The surface that this binder came to cover was mostly helical, with a few loops and a short stretch of strand, and it mixed hydrophobic side chains with charged ones. It belonged to an HTH marR-type domain-containing protein from Aestuariivirga, and the sequence used may be just one domain of that protein. All structures and binding effects here were computed, not measured, and could be mistaken.

The target sequence was: MKYTRLRQAIAEAERKHGLHELDHVMRELLHDIAQACMNNERLRVTHLAKESTHGTFPTLNARLKKLVEGGWIERKDDEQDKRSVILEVTPKTIDAFTMISTALETQ

The starting design, an 84-residue minibinder, was: MSLEDLSDEELAERARNPRGLHELAEIERVYAERMRRASPERRRELLEELRRAGDEALENYPEHLEFLLNFRERAAEYRARRNR

Predicted starting complex, target first:
Amino acid sequence: MKYTRLRQAIAEAERKHGLHELDHVMRELLHDIAQACMNNERLRVTHLAKESTHGTFPTLNARLKKLVEGGWIERKDDEQDKRSVILEVTPKTIDAFTMISTALETQ
Amino acid sequence: MSLEDLSDEELAERARNPRGLHELAEIERVYAERMRRASPERRRELLEELRRAGDEALENYPEHLEFLLNFRERAAEYRARRNR
């Protein structure tokens, strides 16, 4: 099945919602942020940088800025640590991943 | 050690148990490079290996696939929490 058809279904949904404009590294970063949000985890930029498979800290910040500029995520101040920022996904991101979920169910 | 340094056997094993979409994309890229240099028969073998490994990864990769398959339900729960 299954792998090739699933990849095609995901790619089509991504194109419809503009995710194809992000390179795969950017999409993986967005996926990690979305997963944390959906699991009710408070994802801090500082923790993401420490565990990062997403490059150095300046590179990570540049990528997060692009995700914010594209309307995919928001940065929120951490009330407990003013130098730390919590990452959340926007409705745009939720809609995109919902389309992917729907596409996968019809496979 | 980069994915490009793996043997064909090691790459196939990694393809069956990837860490996420990023690693899957890199694995596919490495397979594509090897297929470009392979004979037509070897290319068909590599493509079949990737297909089979991907199918096994979908069966054995519960967190990643589960997240994508169940996203609608989780998103509904997320929105409900934010409305309280």
């Amino acid at each position: 099945m299954k792998y090739t058809r699933l990849r095609q279904a995901i790619a089509e949904a991504e194109r419809k919602h503009g995710l194809h404009e992000l390179d795969h590294v950017m999409r993986e970063l967005l996926h990690d942020i979305a997963q944390a949000c959906m699991n009710n985890e408070r994802l801090r930029v500082t923790h993401l940088a420490k565990e990062s498979t997403h490059g150095t800290f300046p590179t990570l910040n540049a990528r997060l800025k692009k995700l914010v500029e594209g309307g995919w995520i928001e940065r929120k101040d951490d009330e407990q640590d003013k130098r730390s920022v919590i990452l959340e996904v926007t409705p745009k991101t939720i809609d995109a991943f919902t389309m992917i979920s729907t596409a996968l169910e019809t496979q | 050690m980069s994915l490009e340094d793996l043997s064909d056997e090691e790459l196939a094993e990694r393809a069956r148990n990837p860490r996420g979409l990023h690693e899957l994309a890199e694995i596919e890229r490495v397979y594509a490079e090897r297929m470009r240099r392979a004979s037509p028969e070897r290319r068909r073998e590599l493509l079949e290996e990737l297909r089979r490994a991907g199918d096994e990864a979908l069966e054995n990769y519960p967190e990643h696939l589960e997240f994508l398959l169940n996203f609608r339900e989780r998103a509904a729960e997320y929105r409900a929490r934010r409305n309280r």

The calculation could not place this design on the target with any certainty. Each step made substitutions in the binder and was compared with the baseline, the best design up to that point.

The first step, Asp55Asn in the binder's fourth helix, made no real difference to the prediction. It removed a negative charge while keeping the side chain's size, and the binder's placement stayed uncertain.

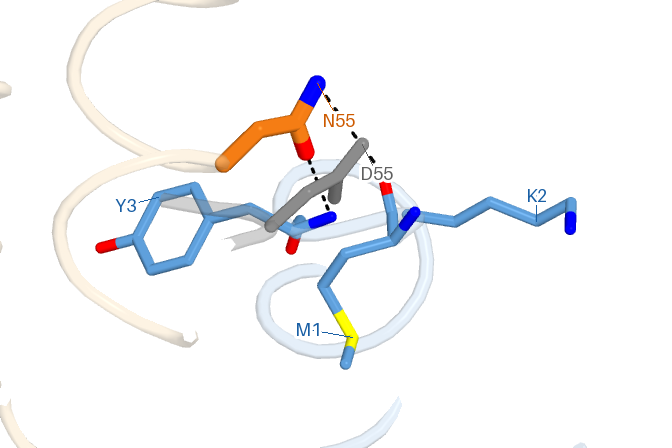
Binder Asp55Asn near target Met1, Lys2 and Tyr3, with the old side chain in gray, the new one in orange and target residues in blue. Here and below, any dashes link polar atoms that lie close in one sampled model; a bond that most other predictions lack is treated as absent in the text.

Ala25Ser and Phe67Tyr, made together, scored below the baseline. Each added a hydroxyl to a nonpolar side chain, in the second and fifth helices respectively. Without a reliable pose, no contact could explain the loss.

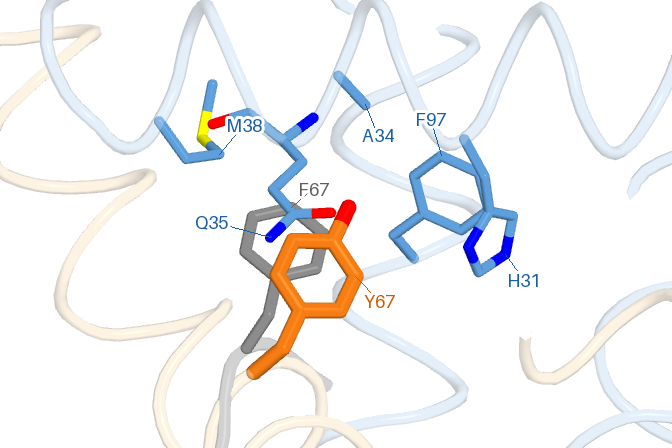
Binder Phe67Tyr with target His31, Ala34, Gln35, Met38 and Phe97.

Asp55Asn combined with Phe67Ile was disfavored by the calculation. Since Asn55 alone had been neutral, suspicion fell on trading the aromatic ring for a branched side chain, although the pose was again too uncertain to show why.

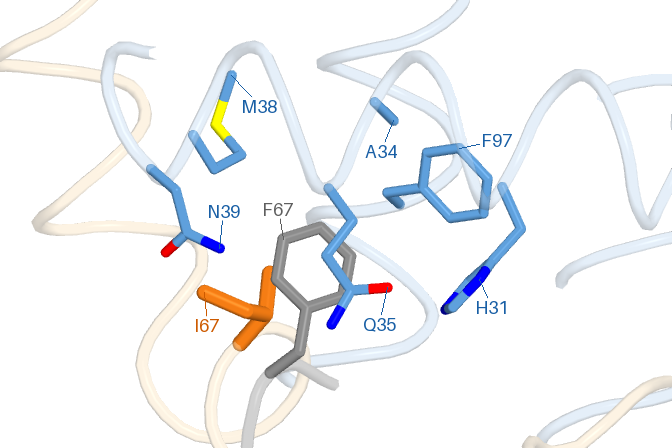
Binder Phe67Ile with target His31, Ala34, Gln35, Met38, Asn39 and Phe97.

His22Trp, in the second helix, brought a large predicted gain. The binder now had a well-defined pose, with the tryptophan lying against the target's Ile10, Leu19, His24, Arg27, Glu28, His31, Phe97 and Ile100. It also formed a hydrogen bond to His31 and a backbone hydrogen bond with Glu28. The larger, more hydrophobic ring probably anchored the binder in this partly nonpolar hollow. The design with Trp22 became the baseline.

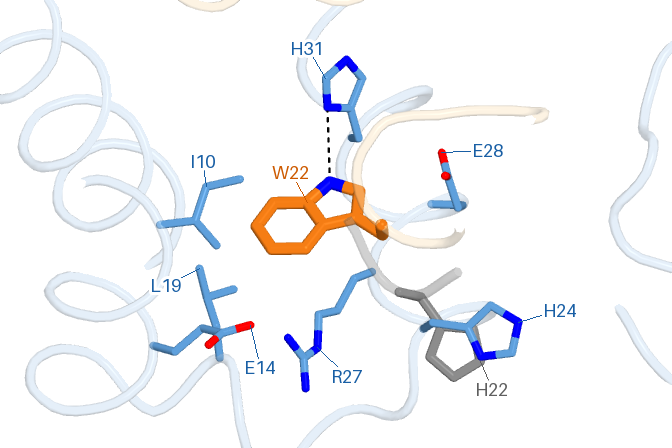
Binder His22Trp, with the old binder laid onto the new pose, among target Ile10, Glu14, Leu19, His24, Arg27, Glu28 and His31.

Arg72Gly, in the fifth helix, scored level with the baseline. The arginine had rested on the target's Thr98 and Ser101 and formed a salt bridge with Glu105, whereas glycine made only a backbone hydrogen bond with Ser101. The salt bridge seemed dispensable, or was offset by small shifts elsewhere. With nothing gained, Arg72 stayed.

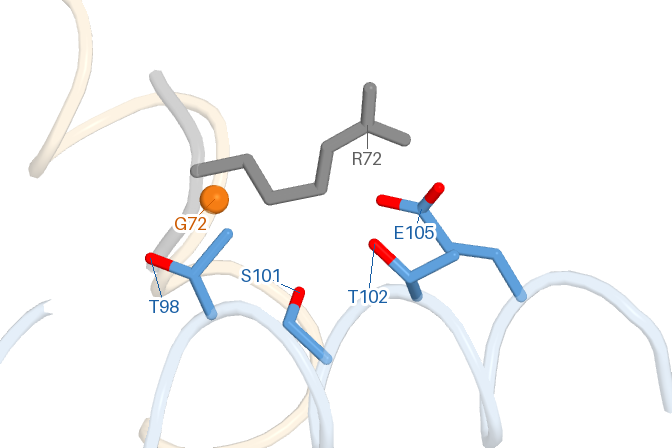
Binder Arg72Gly with target Thr98, Ser101, Thr102 and Glu105.

Tyr78Pro, farther along that helix, gave a predicted loss. Tyrosine had covered the target's Cys37, Met38 and Ile94, while proline made no lasting contact, and binder Arg82 lost its salt bridge to target Glu88. Proline lacks a backbone amide hydrogen, so it may have disturbed the helix as well as uncovering a hydrophobic patch.

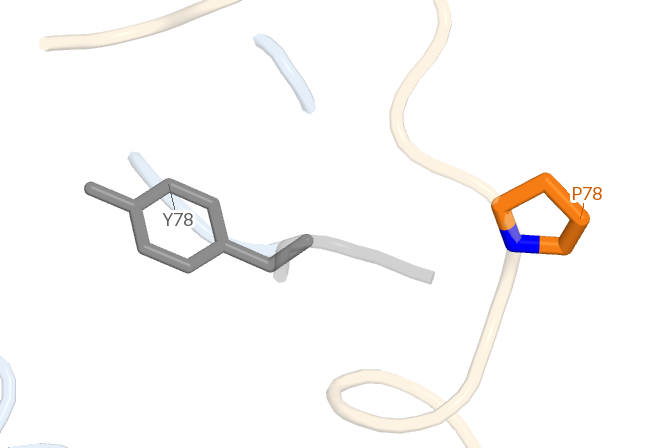
Binder Tyr78Pro, with the old binder laid onto the new pose and no target residue close enough to be drawn.

Leu65Val, also in the fifth helix, was favored by the calculation. Leucine had touched the target's Met1 and Leu6, and the shorter valine reached only Met1. However, binder His64 and Leu68 now met target His31, and binder Leu69 met Met1. A few contacts from the second helix were lost, but less bulk here may have let the fifth helix sit better. Val65 joined Trp22 in the baseline.

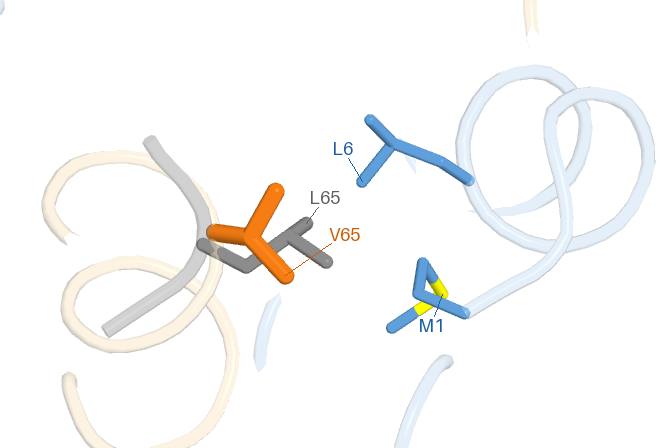
Binder Leu65Val with target Met1 and Leu6.

The nearby substitution Glu63Asn scored below this baseline. Glutamate had only grazed the target's Gln35, and asparagine held no contact at all. Binder His64 also lost touch with target His31, but the contacts offered little explanation for why so peripheral a residue mattered.

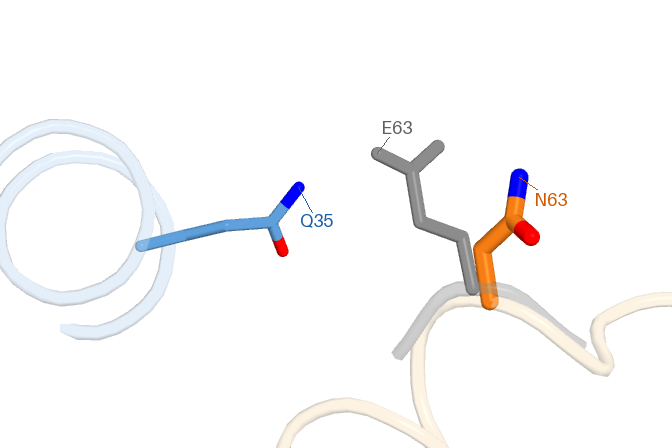
Binder Glu63Asn with target Gln35.

Gly54Ser together with Glu63Gln produced a large predicted loss. Serine, in a binder loop, pressed against the target's Tyr3, which glycine had merely brushed, and glutamine lost the faint contact with Gln35. The binder's Trp22 also gave up its hydrogen bond to target His31. Crowding in the loop or the missing charge could have been responsible, and this step could not separate them.

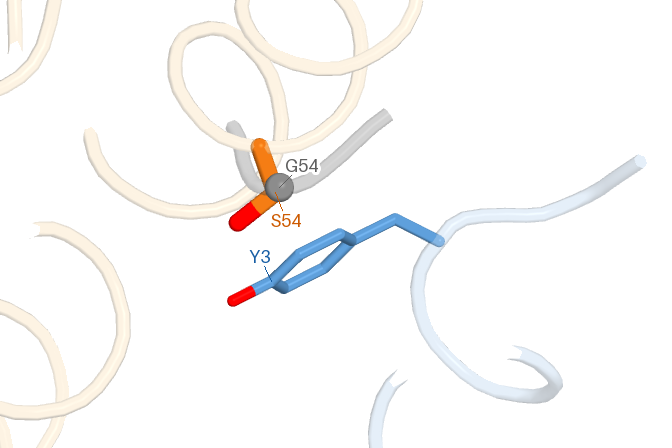
Binder Gly54Ser with target Tyr3.

Asp55Glu paired with Arg72Gly scored far below the baseline. Aspartate had formed a salt bridge with the target's Lys2 and a hydrogen bond to the backbone of Tyr3, but the longer glutamate only skimmed Met1 and Tyr3. Glycine again gave up the salt bridge to target Glu105. Because Gly72 had been neutral on an earlier baseline, position 55 was the likelier cause.

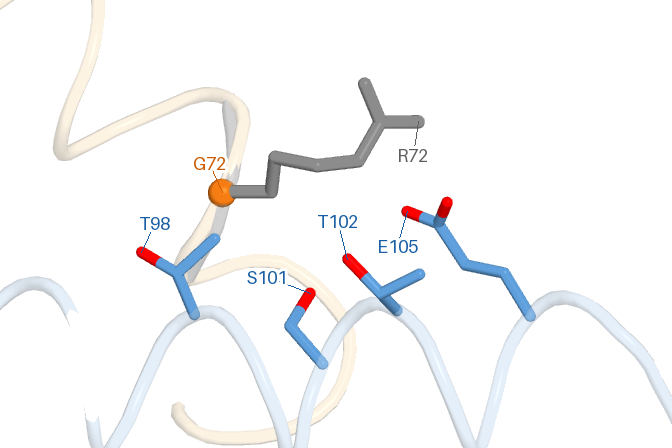
Binder Arg72Gly, from the paired substitution, with target Thr98, Ser101, Thr102 and Glu105.

Glu63Met was strongly disfavored by the calculation. Methionine found no stable partner on the target, and binder Trp22 and His64 both lost contact with target His31. Every replacement at position 63 had removed a negative charge, so the glutamate may have helped through longer-range electrostatics or by steadying the binder's own helix. Its slight contact with Gln35 could hardly account for the effect.

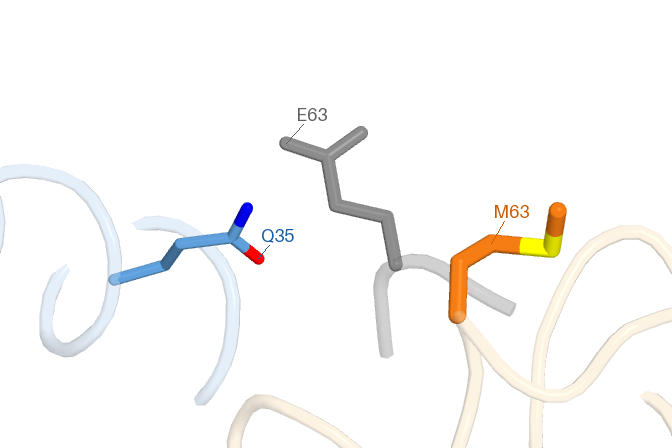
Binder Glu63Met with target Gln35.

Trp22Leu and Glu28Asp, both in the second helix, together scored above the baseline. Leucine covered less than tryptophan had, but kept contact with the target's Arg27 and Phe97 and made a backbone hydrogen bond with Arg27. Aspartate retained the salt bridge to target Arg7 and lay against that residue, while giving up a hydrogen bond to Tyr3. Binder Arg19 and Glu23 gained hydrogen bonds with target His24, suggesting that the smaller side chains let this region settle differently. Neither substitution could be credited alone, and both were carried forward with Val65.

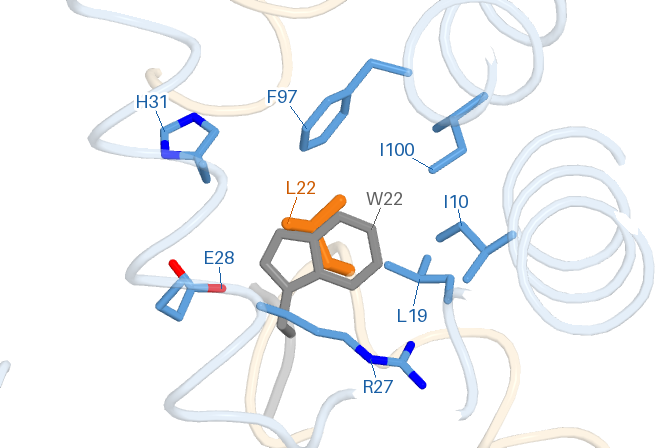
Binder Trp22Leu with target Ile10, Leu19, Arg27, Glu28, His31, Phe97 and Ile100.

Phe71Ile left the prediction essentially unchanged. From the fifth helix, phenylalanine had spanned the target's Met38, Ile94, Phe97 and Thr98, whereas isoleucine reached only Phe97. Binder Phe67 picked up contact with Met38, perhaps making up the difference. The baseline kept Phe71.

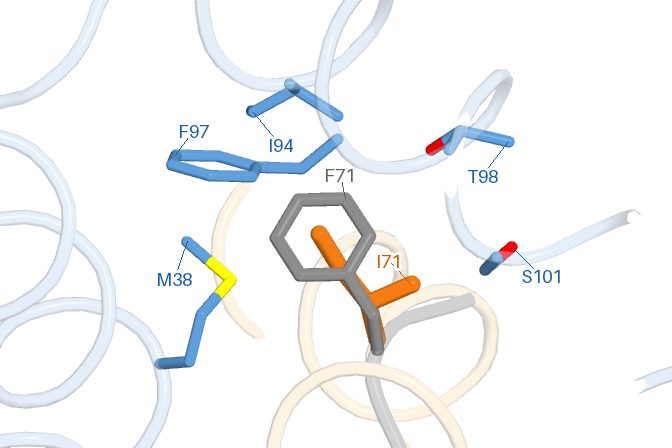
Binder Phe71Ile with target Met38, Ile94, Phe97, Thr98 and Ser101.

Tyr78His led to a large predicted loss. In this baseline, tyrosine lay across the target's Cys37, Met38, Val89 and Ile94 and hydrogen-bonded to the backbone of Val89. Histidine touched only Met38, and binder Arg82 lost its links to target Glu74 and Val89. As with proline, the replacement seemed too short to cover the patch or reach the strand beside it.

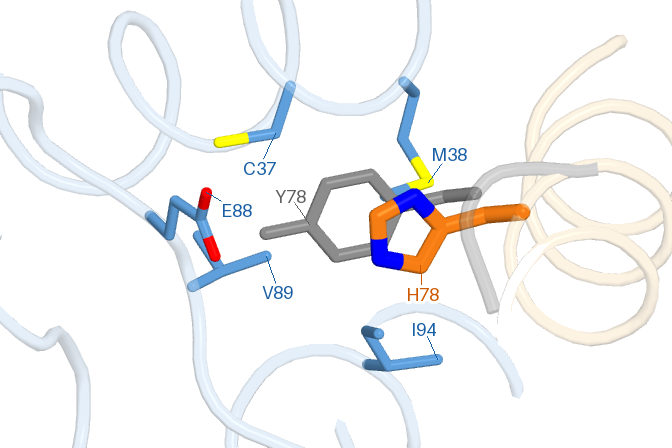
Binder Tyr78His with target Cys37, Met38, Glu88, Val89 and Ile94.

Leu22His with Arg82Lys fell far below the baseline in the calculation. Histidine touched more of the target than leucine had, adding Glu28 and His31, yet binder Arg19 and Glu23 lost their hold on target His24. In the fifth helix, arginine had formed salt bridges with target Glu74 and Glu88 and a hydrogen bond to the Val89 backbone. Lysine kept only the Glu88 bridge and still sat near the like charge of target Lys76. Either a polar ring in the hollow or the loss of arginine's branched, hydrogen-bonding tip might have done the harm.

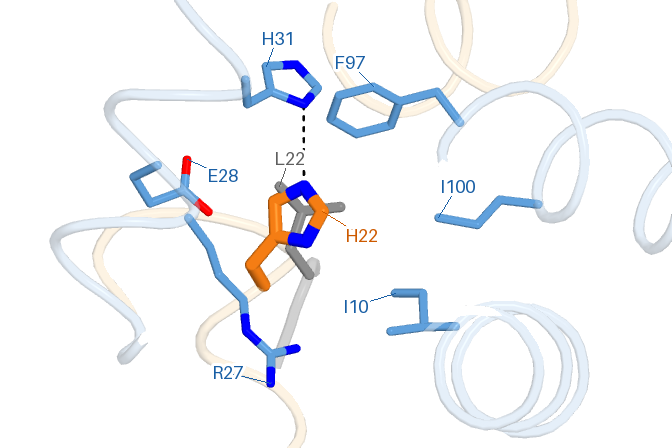
Binder Leu22His with target Ile10, Arg27, Glu28, His31, Phe97 and Ile100.

Gly54Ala was heavily disfavored by the calculation. Like serine, alanine leaned on the target's Tyr3, where glycine had only lightly touched Met1 and Tyr3. Since a single methyl group was enough, the loop probably needed either the empty space or a backbone shape that glycine adopts most easily.

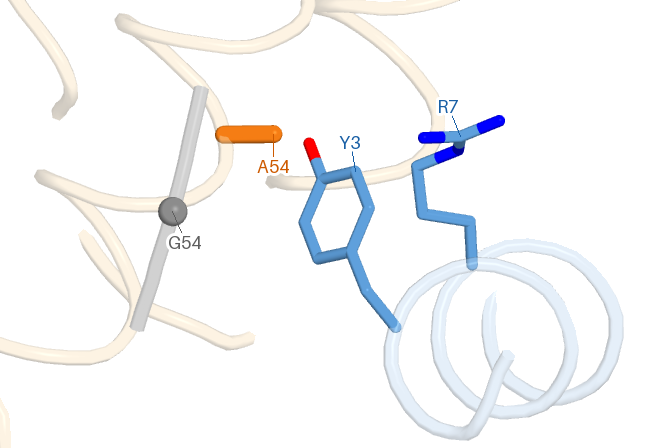
Binder Gly54Ala, with the old binder laid onto the new pose, beside target Tyr3 and Arg7.

Asp55Glu, this time alone, gave a large predicted loss. Aspartate had nestled against the target's Met1 and Lys2 and hydrogen-bonded to the backbone of Lys2 and Tyr3, and glutamate sustained none of this. The charge was the same, so side-chain length was the likely issue. That also fitted the earlier result with Gly72.

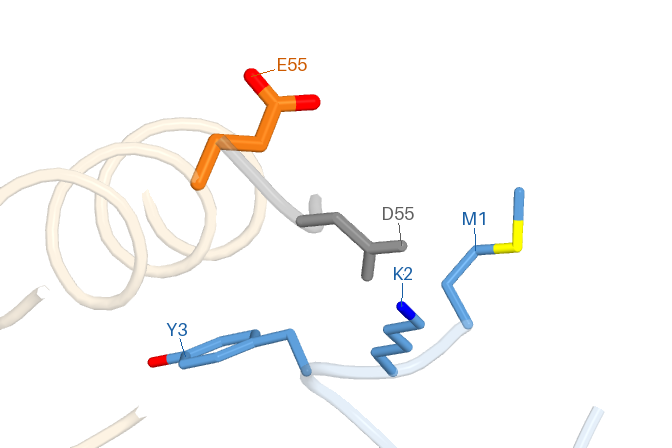
Binder Asp55Glu with target Met1, Lys2 and Tyr3.

Leu68Phe, in the fifth helix, scored well below the baseline, a large loss. Leucine had fitted against the target's Ile100, Ser101 and Leu104, and phenylalanine kept these neighbors while also reaching Phe97. Elsewhere, binder Asp55 lost its grip on target Lys2, and binder Glu23 lost its hydrogen bond to target His24. The bulkier ring may have nudged the binder out of position.

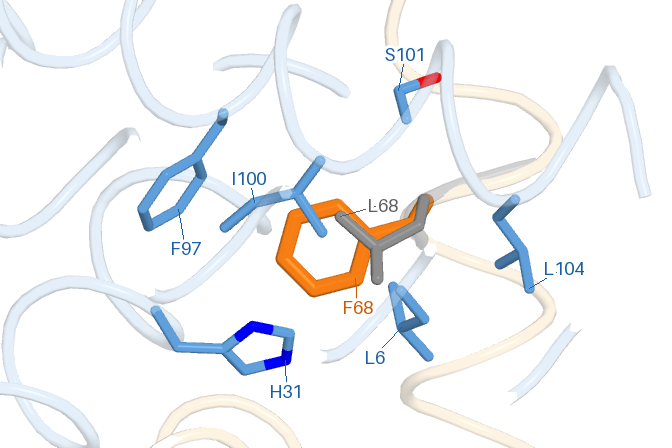
Binder Leu68Phe with target Leu6, His31, Phe97, Ile100, Ser101 and Leu104.

The best design overall therefore carried His22Leu, Glu28Asp and Leu65Val. It scored far above the start, and its interface was predicted with confidence.

Its sequence was: MSLEDLSDEELAERARNPRGLLELAEIDRVYAERMRRASPERRRELLEELRRAGDEALENYPEHVEFLLNFRERAAEYRARRNR

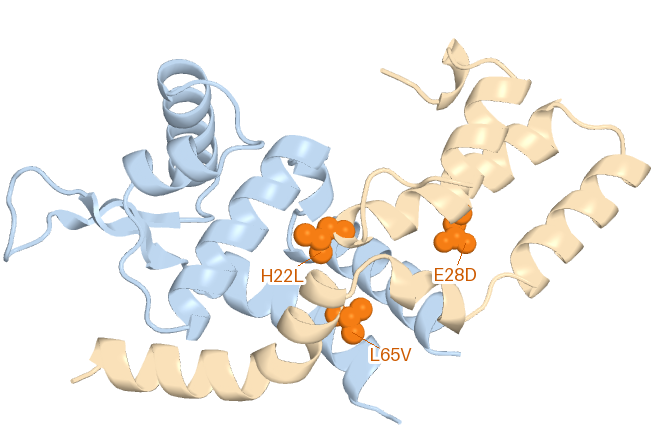
The whole final complex, with the target in pale blue, the binder in pale orange and the side chains that differ from the start as orange spheres.

Taken together, the predictions favored a hydrophobic side chain at binder position 22, facing the target's Arg27 and Phe97: tryptophan, or better still leucine paired with Asp28 against target Arg7. At the target's N-terminus they favored Gly54 beside Tyr3, the short Asp55 bonding to the backbone, and valine over leucine at position 65. Along the binder's fifth helix they favored leucine at 68 against target Ile100 and Leu104, and tyrosine at 78 reaching from Met38 and Ile94 to the Val89 backbone. Phe67 and Arg82 also looked worth keeping, though they were only changed alongside other residues. Positions 71 and 72 were more forgiving.

The calculation disfavored adding a side chain at binder position 54, lengthening 55, enlarging 68, shortening 78, or replacing Glu63 with a neutral residue. Extra contact at the substituted position was no guarantee of a predicted gain, and the favored side chains appeared to be those that let the rest of the interface fit.